# Antibody replacements against a DUF6440 protein

The target is a DUF6440 domain-containing protein from Bacillota.

Target sequence (residues cited without a prefix): MKSSKDKRFKKIFSERAAMNNITEIWIDCKTGVNYLWHGASSGGGLTPLLDKDGQPVVTLVEDGDSAY

Starting Fv (heavy chain H: and light chain L:, each numbered sequentially): VH: QVQLLESGGKLVKPGGSLRLSCAASGFTVYNYSMIWIRQAPGKGLEWISYIFAGVDLTIYADSLMGRFTISRDNAKNSLYLQMNSLRTEDTAVYYCARKDYVRIRGVIYPGRLPHWGQGTLVTVSS VL: DIVMTQSPLSLPVTPGEPASISCRSSQSVEDDDGDNLLEWYLQKPGQSPQLLIYLASYRFSGVPDRFSGSGSGTDFTLKISRVEAEDAGVYYCMQNVQFPYTFGGGTKVEIK

Predicted starting complex, target first:
């Protein structure tokens, strides 16, 4: 069971449009893969976010040092 | 080593246009979210625009009123800021910056700007 | 827009003495997970800003341990335990919890 701070998926973008359409970008904290979520009413879809070449966007991440 | 170098700043008359460049070395610009920030002479820092890693999703400060466009050219490994309908209040040093993500205890945190260019001065004056 | 308000605007400091800078936000800068997306930057004269603190309290790599950040929600503090001459410059807080990203107005630290 993960702690309240131990999240697999982190939201990095959210945009609400007309008719309560929501577009979000989420990062899988384990792999760095970005996902695109689009929701409307009671439905929605999730897909890996693809770049112009059709490849999944992967966030490059530095390992964090302890704060001190 | 990561480097960012802005260029293209110069004196422009009100109503004019100008494109700023930000040449990147030590990393591939397409793989990182990139940001433009400006600083009017003697004033503080103002975020202007943001472009997401890997996609052409762009976000702008409302104060720009649609006059500026952020973009990048992967072949030249460069970030651009196209500025149109320039006004005297756009006079500033313009910085590009790279957004870094960090993993701490398995969670990814955005929001760090450890790499800034040296800035390029844009002066908008009659 | 989240307005970031810093105080004081100017802070003359004798070398070796502590300094404390306040940053207040008009809205919480906590994200959905309760993390404070608040950063501190130093702009030395004639230079670009440099990152000091992120997530309100984490020192960036290479930043001396005399710098510390604290606070949560809307009230944040940057402390320098013993100011050195090289610490002179303008300090800015910044939130990145929501667009537009916004900076505080700056605190100019001067060495007397």
């Amino acid at each position: 069971m993960k702690s309240s701070k131990d999240k697999r998926f982190k939201k990095i973008f959210s945009e609400r449009a007309a008719m309560n359409n929501i577009t979000e970008i989420w990062i899988d904290c384990k792999t760095g893969v970005n996902y695109l979520w689009h929701g409307a009413s009671s439905g929605g879809g999730l897909t890996p976010l693809l770049d112009k070449d059709g490849q999944p966007v992967v966030t490059l991440v530095e390992d964090g040092d302890s704060a001190y | 080593q990561v480097q960012l170098l802005e260029s293209g700043g110069k004196l422009v008359k009100p109503g004019g246009s100008l494109r700023l460049s930000c040449a990147a070395s030590g990393f591939t610009v397409y793989n990182y979210s990139m940001i433009w920030i400006r600083q009017a002479p003697g004033k503080g820092l103002e975020w202007i625009s943001y472009i997401f890693a890997g996609v052409d999703l762009t976000i702008y400060a409302d104060s720009l009123m649609g006059r500026f466009t952020i973009s990048r050219d992967n072949a030249k490994n460069s970030l651009y800021l196209q500025m149109n309908s320039l006004r005297t209040e756009d006079t500033a040093v313009y910085y590009c910056a790279r957004k870094d993500y960090v993993r701490i205890r398995g969670v990814i945190y955005p929001g760090r700007l450890p790499h800034w260019g040296q800035g390029t001065l844009v002066t908008v004056s009659s | 827009d989240i307005v970031m308000t810093q105080s004081p605007l100017s802070l003359p400091v004798t070398p070796g003495e502590p300094a404390s800078i306040s940053c207040r936000s008009s809205q919480s800068v906590e994200d959905d997970d309760g993390d404070n997306l608040l950063e501190w930057y130093l702009q030395k004269p004639g230079q670009s800003p440099q990152l000091l603190i992120y997530l309100a309290s984490y020192r960036f790599s290479g930043v001396p341990d005399r710098f510390s950040g604290s606070g949560s929600g809307t009230d944040f503090t940057l402390k320098i335990s013993r100011v050195e001459a090289e610490d002179a410059g303008v300090y800015y807080c910044m939130q990145n919890v929501q667009f537009p990203y916004t900076f505080g107005g700056g605190t100019k630290v001067e060495i007397k």

Every structure and every change in binding here comes from prediction, not measurement.

## H:Phe52Tyr

In the starting design, our first template, H:Phe52 of CDR-H2 rests against target Phe13 and Ile25. Is the H:Phe52Tyr mutant predicted to outperform the template at binding?

Result: Yes, it outperforms, and it becomes the template. The tyrosine lies against target Ile12, Ile25 and Leu49 and hydrogen-bonds to Asn34. Its ring probably suits the hydrophobic patch while its hydroxyl reaches a polar neighbour.

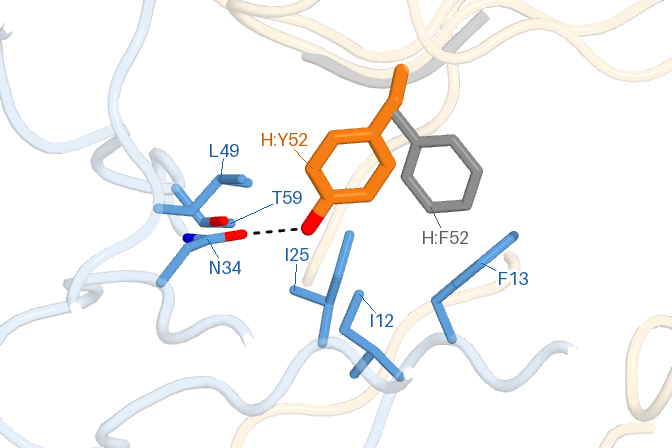
H:Phe52Tyr, with the old side chain gray, the new one orange and target residues, including Ile12, Ile25 and Asn34, blue. Only one of the repeated predictions is pictured each time, with dashes for its possible hydrogen bonds; the text counts only contacts that most of the models share.

## H:Pro110Lys

H:Pro110 in CDR-H3 touches target Ile12. Does H:Pro110Lys help or harm predicted binding?

Result: Neither, really, so the template stays. Lysine also touches Ile12, suggesting that its hydrocarbon stem can stand in for the proline ring.

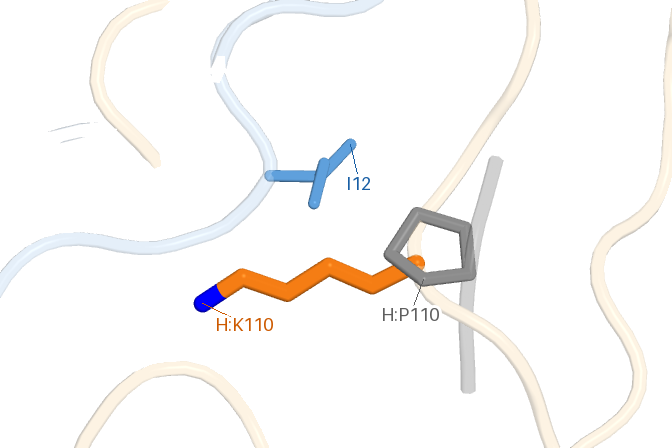
H:Pro110Lys beside target Ile12.

## H:Val107Asp

H:Val107 in CDR-H3 leans on target Lys7. Is the H:Val107Asp mutant expected to bind the target worse?

Result: Yes, worse. Aspartate only grazes target Asp6 and Lys7, forming no salt bridge, and H:Arg103 loses contact with Val61. Repulsion from Asp6 may offset any attraction to the lysine.

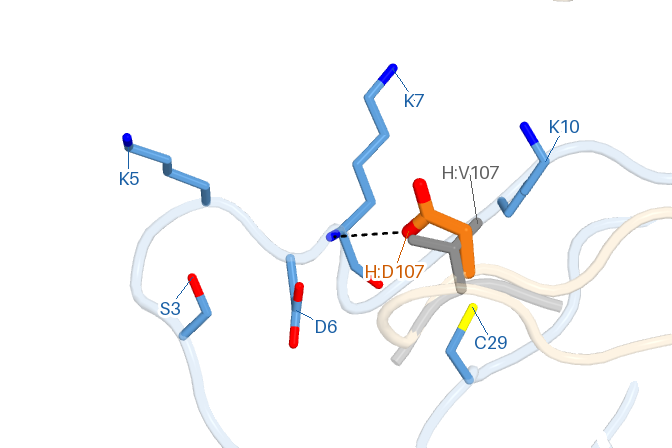
H:Val107Asp near target Asp6, Lys7 and Lys10.

## H:Tyr52Phe + L:Gln98Glu

H:Tyr52 covers target Ile12, Ile25 and Leu49 and bonds to Asn34, while L:Gln98 in CDR-L3 has no lasting target contact. Would swapping the template for this mutant improve modelled binding?

Result: No, it is a setback. Phenylalanine touches only target Phe13, and the glutamate finds no partner. Losing the hydroxyl is the likely cause, given the earlier comparison of these rings alone.

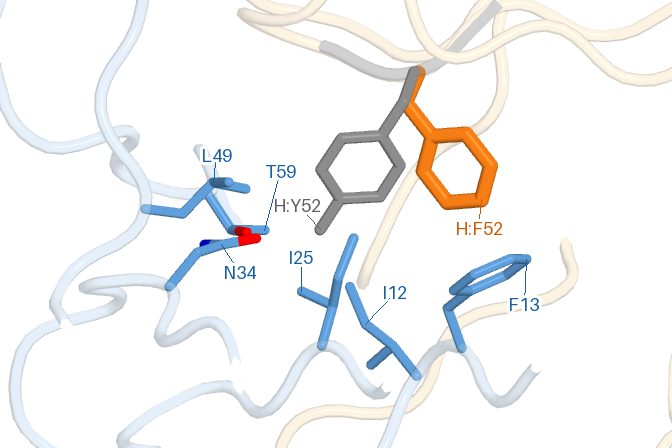
H:Tyr52Phe among target Ile12, Phe13, Ile25 and Asn34.

## H:Tyr109Ser + L:Phe99Val

H:Tyr109 in CDR-H3 lies against target Lys10, and L:Phe99 in CDR-L3 against Phe13. Do these replacements help or hurt computed binding?

Result: They hurt. Neither smaller side chain keeps a steady hold on the target. Both probably lack the reach of the rings, though their separate costs are unknown.

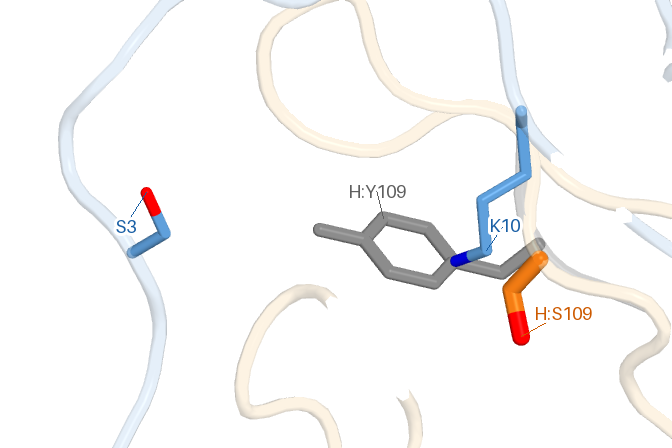
H:Tyr109Ser with target Ser3 and Lys10.

## H:Tyr52Thr

H:Tyr52 spans target Ile12, Ile25, Leu49 and Asn34. What does H:Tyr52Thr do to the predicted strength of the complex?

Result: It weakens it. Threonine touches target Phe13 and Ile25 but misses Asn34, and new contacts by neighbouring binder residues do not compensate. A hydroxyl apparently needs the long aromatic side chain to position it.

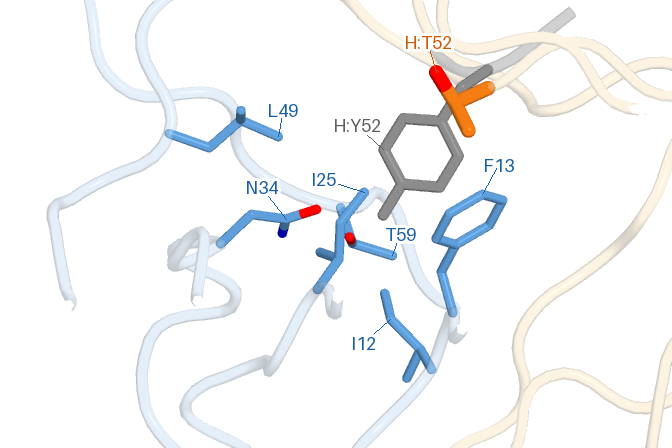
H:Tyr52Thr with target Phe13, Ile25 and Asn34.

## H:Val107Thr + L:Tyr58Pro

H:Val107 contacts target Lys7, and L:Tyr58 in CDR-L2 contacts Ala67. Does this mutant outperform the template in predicted binding?

Result: Yes, it does, and both replacements join the template. Threonine hydrogen-bonds to the backbone of target Lys7, and proline meets Asp65 and Tyr68. H:Arg105 also gains a salt bridge to Asp6 and a bond to the Ser66 backbone. Adding a hydroxyl while keeping valine's shape may help, as may a closer fit to the target's C-terminal tail, but neither replacement is tested alone.

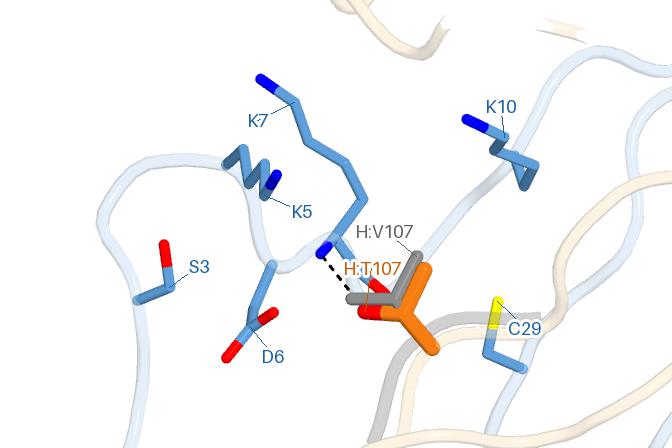
H:Val107Thr near target Asp6, Lys7 and Lys10.

## L:Asn36Asp

L:Asn36 in CDR-L1 just brushes target Tyr68. Is L:Asn36Asp expected to help or harm binding?

Result: It harms. Aspartate has no stable target contact, and CDR-H3 loses contacts with target Asp6, Val61 and Gly64. The effect may be indirect, since the local contacts do not explain it.

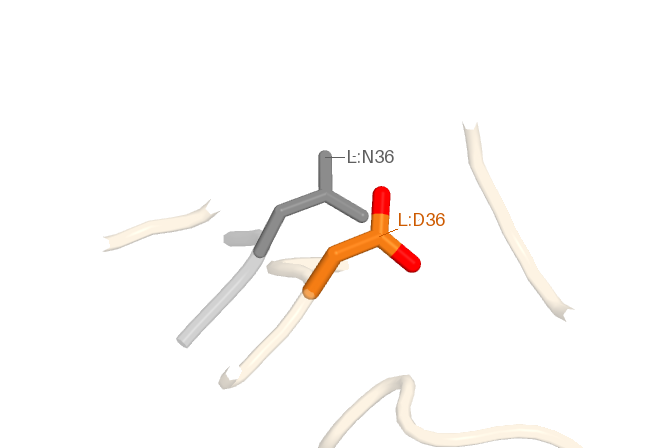
L:Asn36Asp, with no target residue near enough to draw.

## H:Arg103Tyr + H:Ile104Val

In CDR-H3, H:Arg103 bonds to the backbone of target Cys29, touches Val61 and pairs its main chain with Glu62 and Gly64. H:Ile104 rests on Gly64 and Tyr68. Is this mutant predicted to bind worse?

Result: Yes, worse. Tyrosine keeps only the main-chain pairing, valine scarcely reaches Gly64, and H:Arg105 loses its links to Asp6, Ser66 and Tyr68. Backbone pairing seems to need support from one or both original side chains.

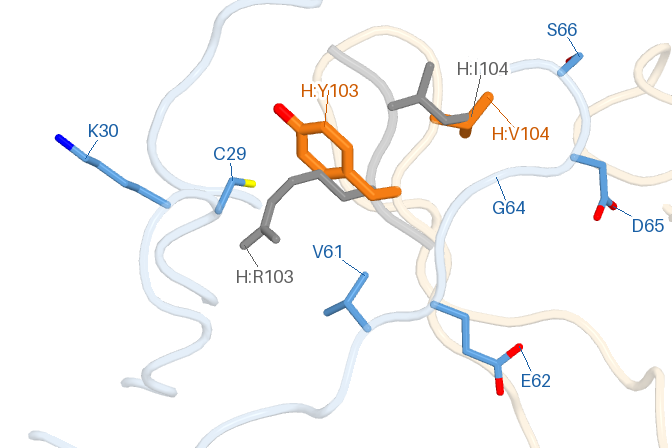
H:Arg103Tyr + H:Ile104Val alongside target Cys29, Val61, Glu62 and Gly64.

## L:Asp33Arg

L:Asp33 in CDR-L1 touches target Lys7 and forms a salt bridge with Lys10. Would trading the template for the L:Asp33Arg mutant improve predicted affinity?

Result: No, it is a step back. Arginine bonds to the backbones of target Lys7 and Phe9 but puts a positive charge beside Lys10. Exchanging attraction for repulsion probably outweighs the new bonds.

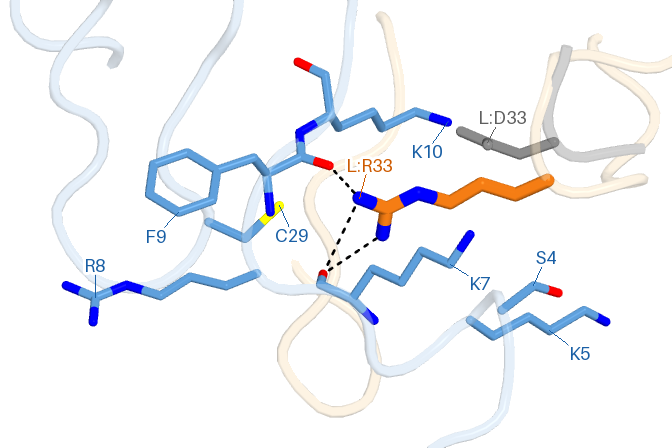
L:Asp33Arg near target Lys7, Phe9 and Lys10.

## H:Tyr32Glu + H:Ile108Thr

H:Tyr32 in CDR-H1 sits on target Leu60, while H:Ile108 in CDR-H3 nestles among Ile27, Cys29 and Val61. Does this pair help or hurt modelled binding?

Result: It hurts. Glutamate lets go of Leu60, while threonine keeps isoleucine's partners with a smaller, more polar side chain. Poorer hydrophobic packing at either site could be responsible.

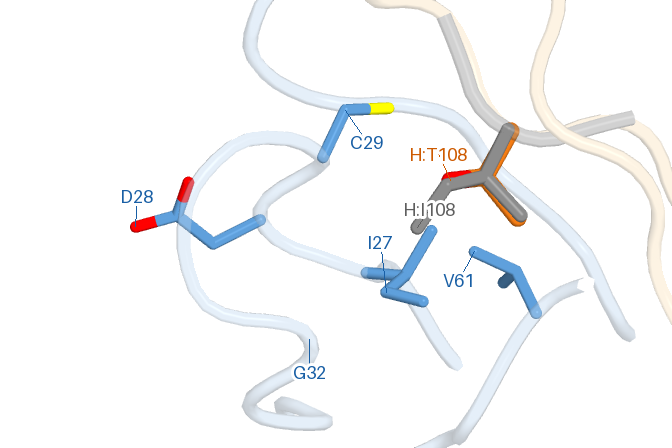
H:Ile108Thr with target Ile27, Cys29 and Val61.

## H:Ile108Lys

H:Ile108 occupies the patch formed by target Ile27, Cys29 and Val61. What does H:Ile108Lys do to the computed strength of the complex?

Result: It weakens it greatly. Lysine makes no lasting target contact, and nearby H:Arg105 and H:Thr107 lose polar links to the target. The nonpolar patch probably cannot accommodate a charge, forcing the loop to rearrange.

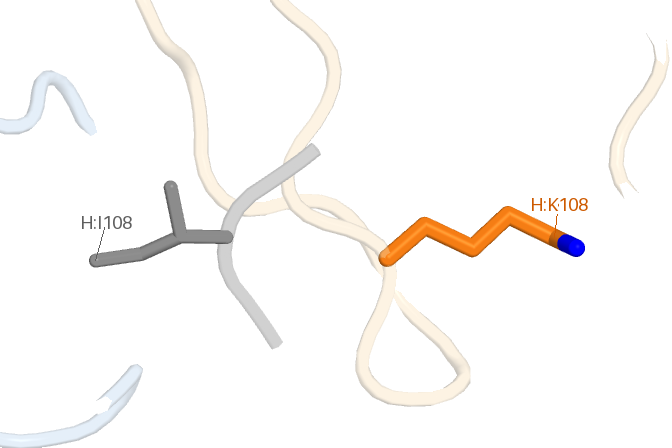
H:Ile108Lys, with the old binder overlaid on the new pose and no target residue near enough to draw.

## H:Ala53Asp + H:Val102Arg

H:Ala53 in CDR-H2 hardly reaches target Val57, and H:Val102 in CDR-H3 lies against Asp63 and Gly64. Is this mutant expected to outperform the template at binding?

Result: No, it underperforms. Aspartate hydrogen-bonds to target Thr59 and arginine forms a salt bridge with Glu62, but valine's packing disappears, along with contacts elsewhere to Asp51, Gly64 and Ser66. Those losses may outweigh the new polar pairs.

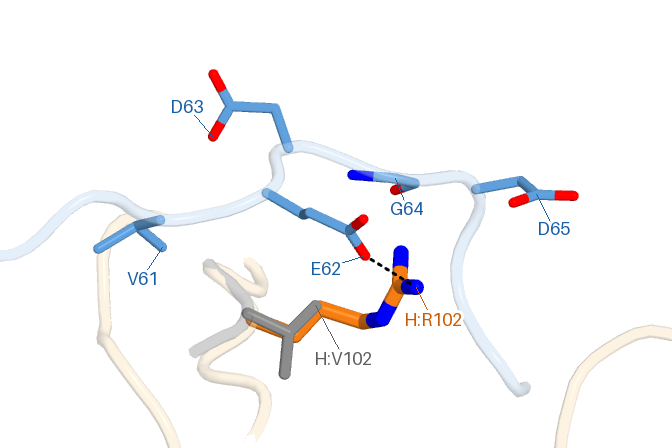
H:Val102Arg beside target Glu62, Asp63 and Gly64.

## H:Tyr52Ser + L:Asp33Thr

H:Tyr52 holds the target patch around Ile25 and Asn34, and L:Asp33 touches Lys7 and pairs with Lys10. Do these replacements help or harm predicted binding?

Result: They harm it. Serine has no steady target partner, while threonine still touches Lys7 but trades the Lys10 salt bridge for a hydrogen bond. Both the missing ring and the missing charge could contribute.

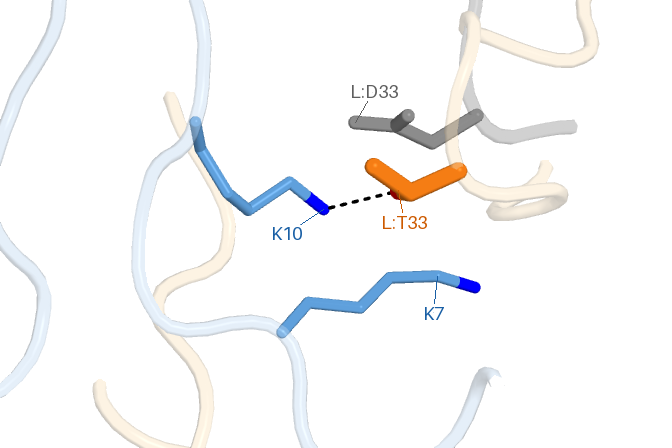
L:Asp33Thr with target Lys7 and Lys10.

## H:Ala53His + H:Asp100Leu

H:Ala53 skims target Val57, and H:Asp100 in CDR-H3 sits close to Glu62, another acid. Is this mutant predicted to bind the target worse?

Result: No, better, and it becomes the template. Histidine rests on target Thr59 and hydrogen-bonds to it, while leucine lies against Glu62. Relief of charge repulsion and added packing are both plausible reasons, and they cannot be separated here.

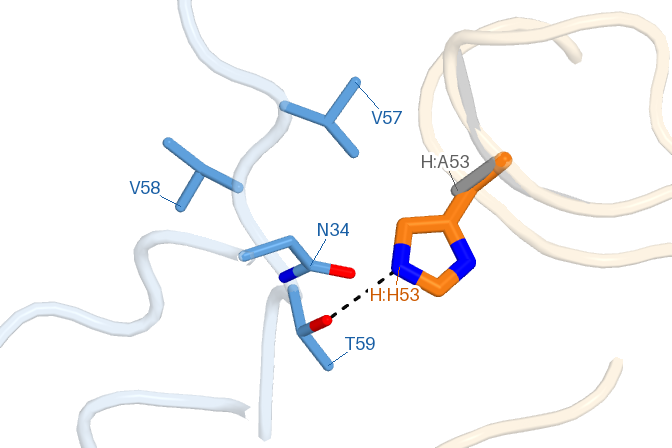
H:Ala53His near target Asn34, Val57 and Thr59.

## H:Tyr109Trp

In this template, H:Tyr109 leans on target Tyr68. Would switching to the H:Tyr109Trp mutant improve modelled binding?

Result: No, it is a setback. Tryptophan meets target Ser4 and Lys10 instead, while H:Ile104 loses Ser66 and H:Arg105 loses Asp6. The bulkier ring may displace its loop neighbours.

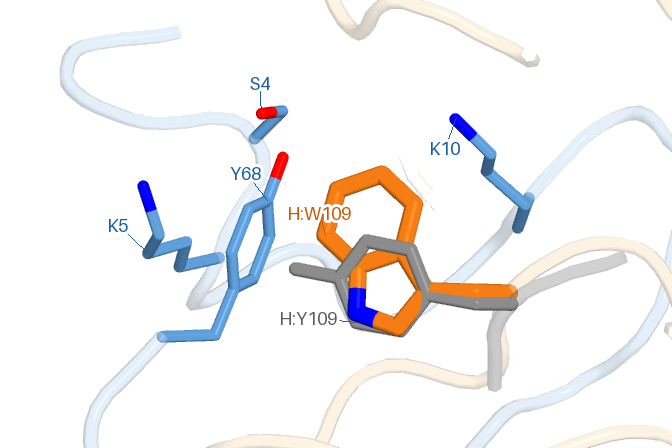
H:Tyr109Trp among target Ser4, Lys5, Lys10 and Tyr68.

## H:Phe52Tyr + H:Ala53His + H:Asp100Leu + H:Val107Thr + L:Tyr58Pro

The best design overall carries these five replacements. It is predicted to bind far better than the starting design, with moderate confidence in the modelled interface.

Its sequence: VH: QVQLLESGGKLVKPGGSLRLSCAASGFTVYNYSMIWIRQAPGKGLEWISYIYHGVDLTIYADSLMGRFTISRDNAKNSLYLQMNSLRTEDTAVYYCARKLYVRIRGTIYPGRLPHWGQGTLVTVSS VL: DIVMTQSPLSLPVTPGEPASISCRSSQSVEDDDGDNLLEWYLQKPGQSPQLLIYLASPRFSGVPDRFSGSGSGTDFTLKISRVEAEDAGVYYCMQNVQFPYTFGGGTKVEIK

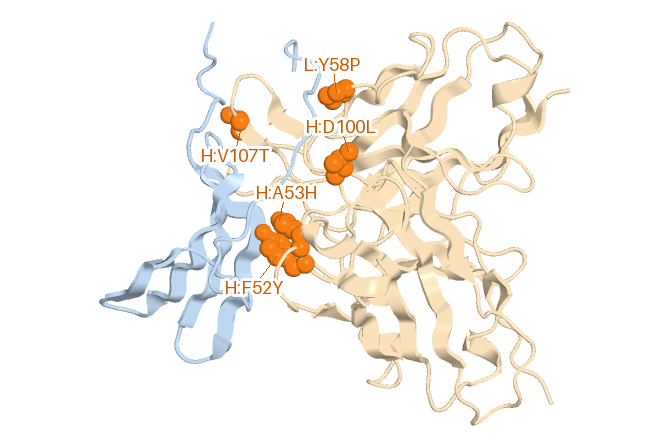
The whole complex, with the target pale blue, the binder pale orange and side chains that differ from the start as orange spheres.

## What this target wants from a binder

The predictions favor tyrosine at H:52, combining hydrophobic packing with a bond to target Asn34, and a nonpolar side chain such as H:Ile108 against Ile27, Cys29 and Val61. They also favor keeping the CDR-H3 stretch where H:Tyr101 and H:Arg103 pair with the target backbone, supported by H:Ile104 and H:Arg105. Acidic CDR-L1 residues, including L:Asp33, complement target Lys7, Lys10 and Lys11.

Around this core, the favored replacements come as pairs. Small, polar H:Thr107 at the Lys7 backbone goes with L:Pro58 on the target's tail, and H:His53 at Thr59 goes with uncharged H:Leu100 beside Glu62.

The predictions argue most strongly against lysine at H:108. They also disfavor phenylalanine or small side chains at H:52, arginine at L:33, aspartate at H:107 or L:36, and tryptophan at H:109. A new hydrogen bond or salt bridge is no guarantee of better predicted binding when existing contacts are lost with it.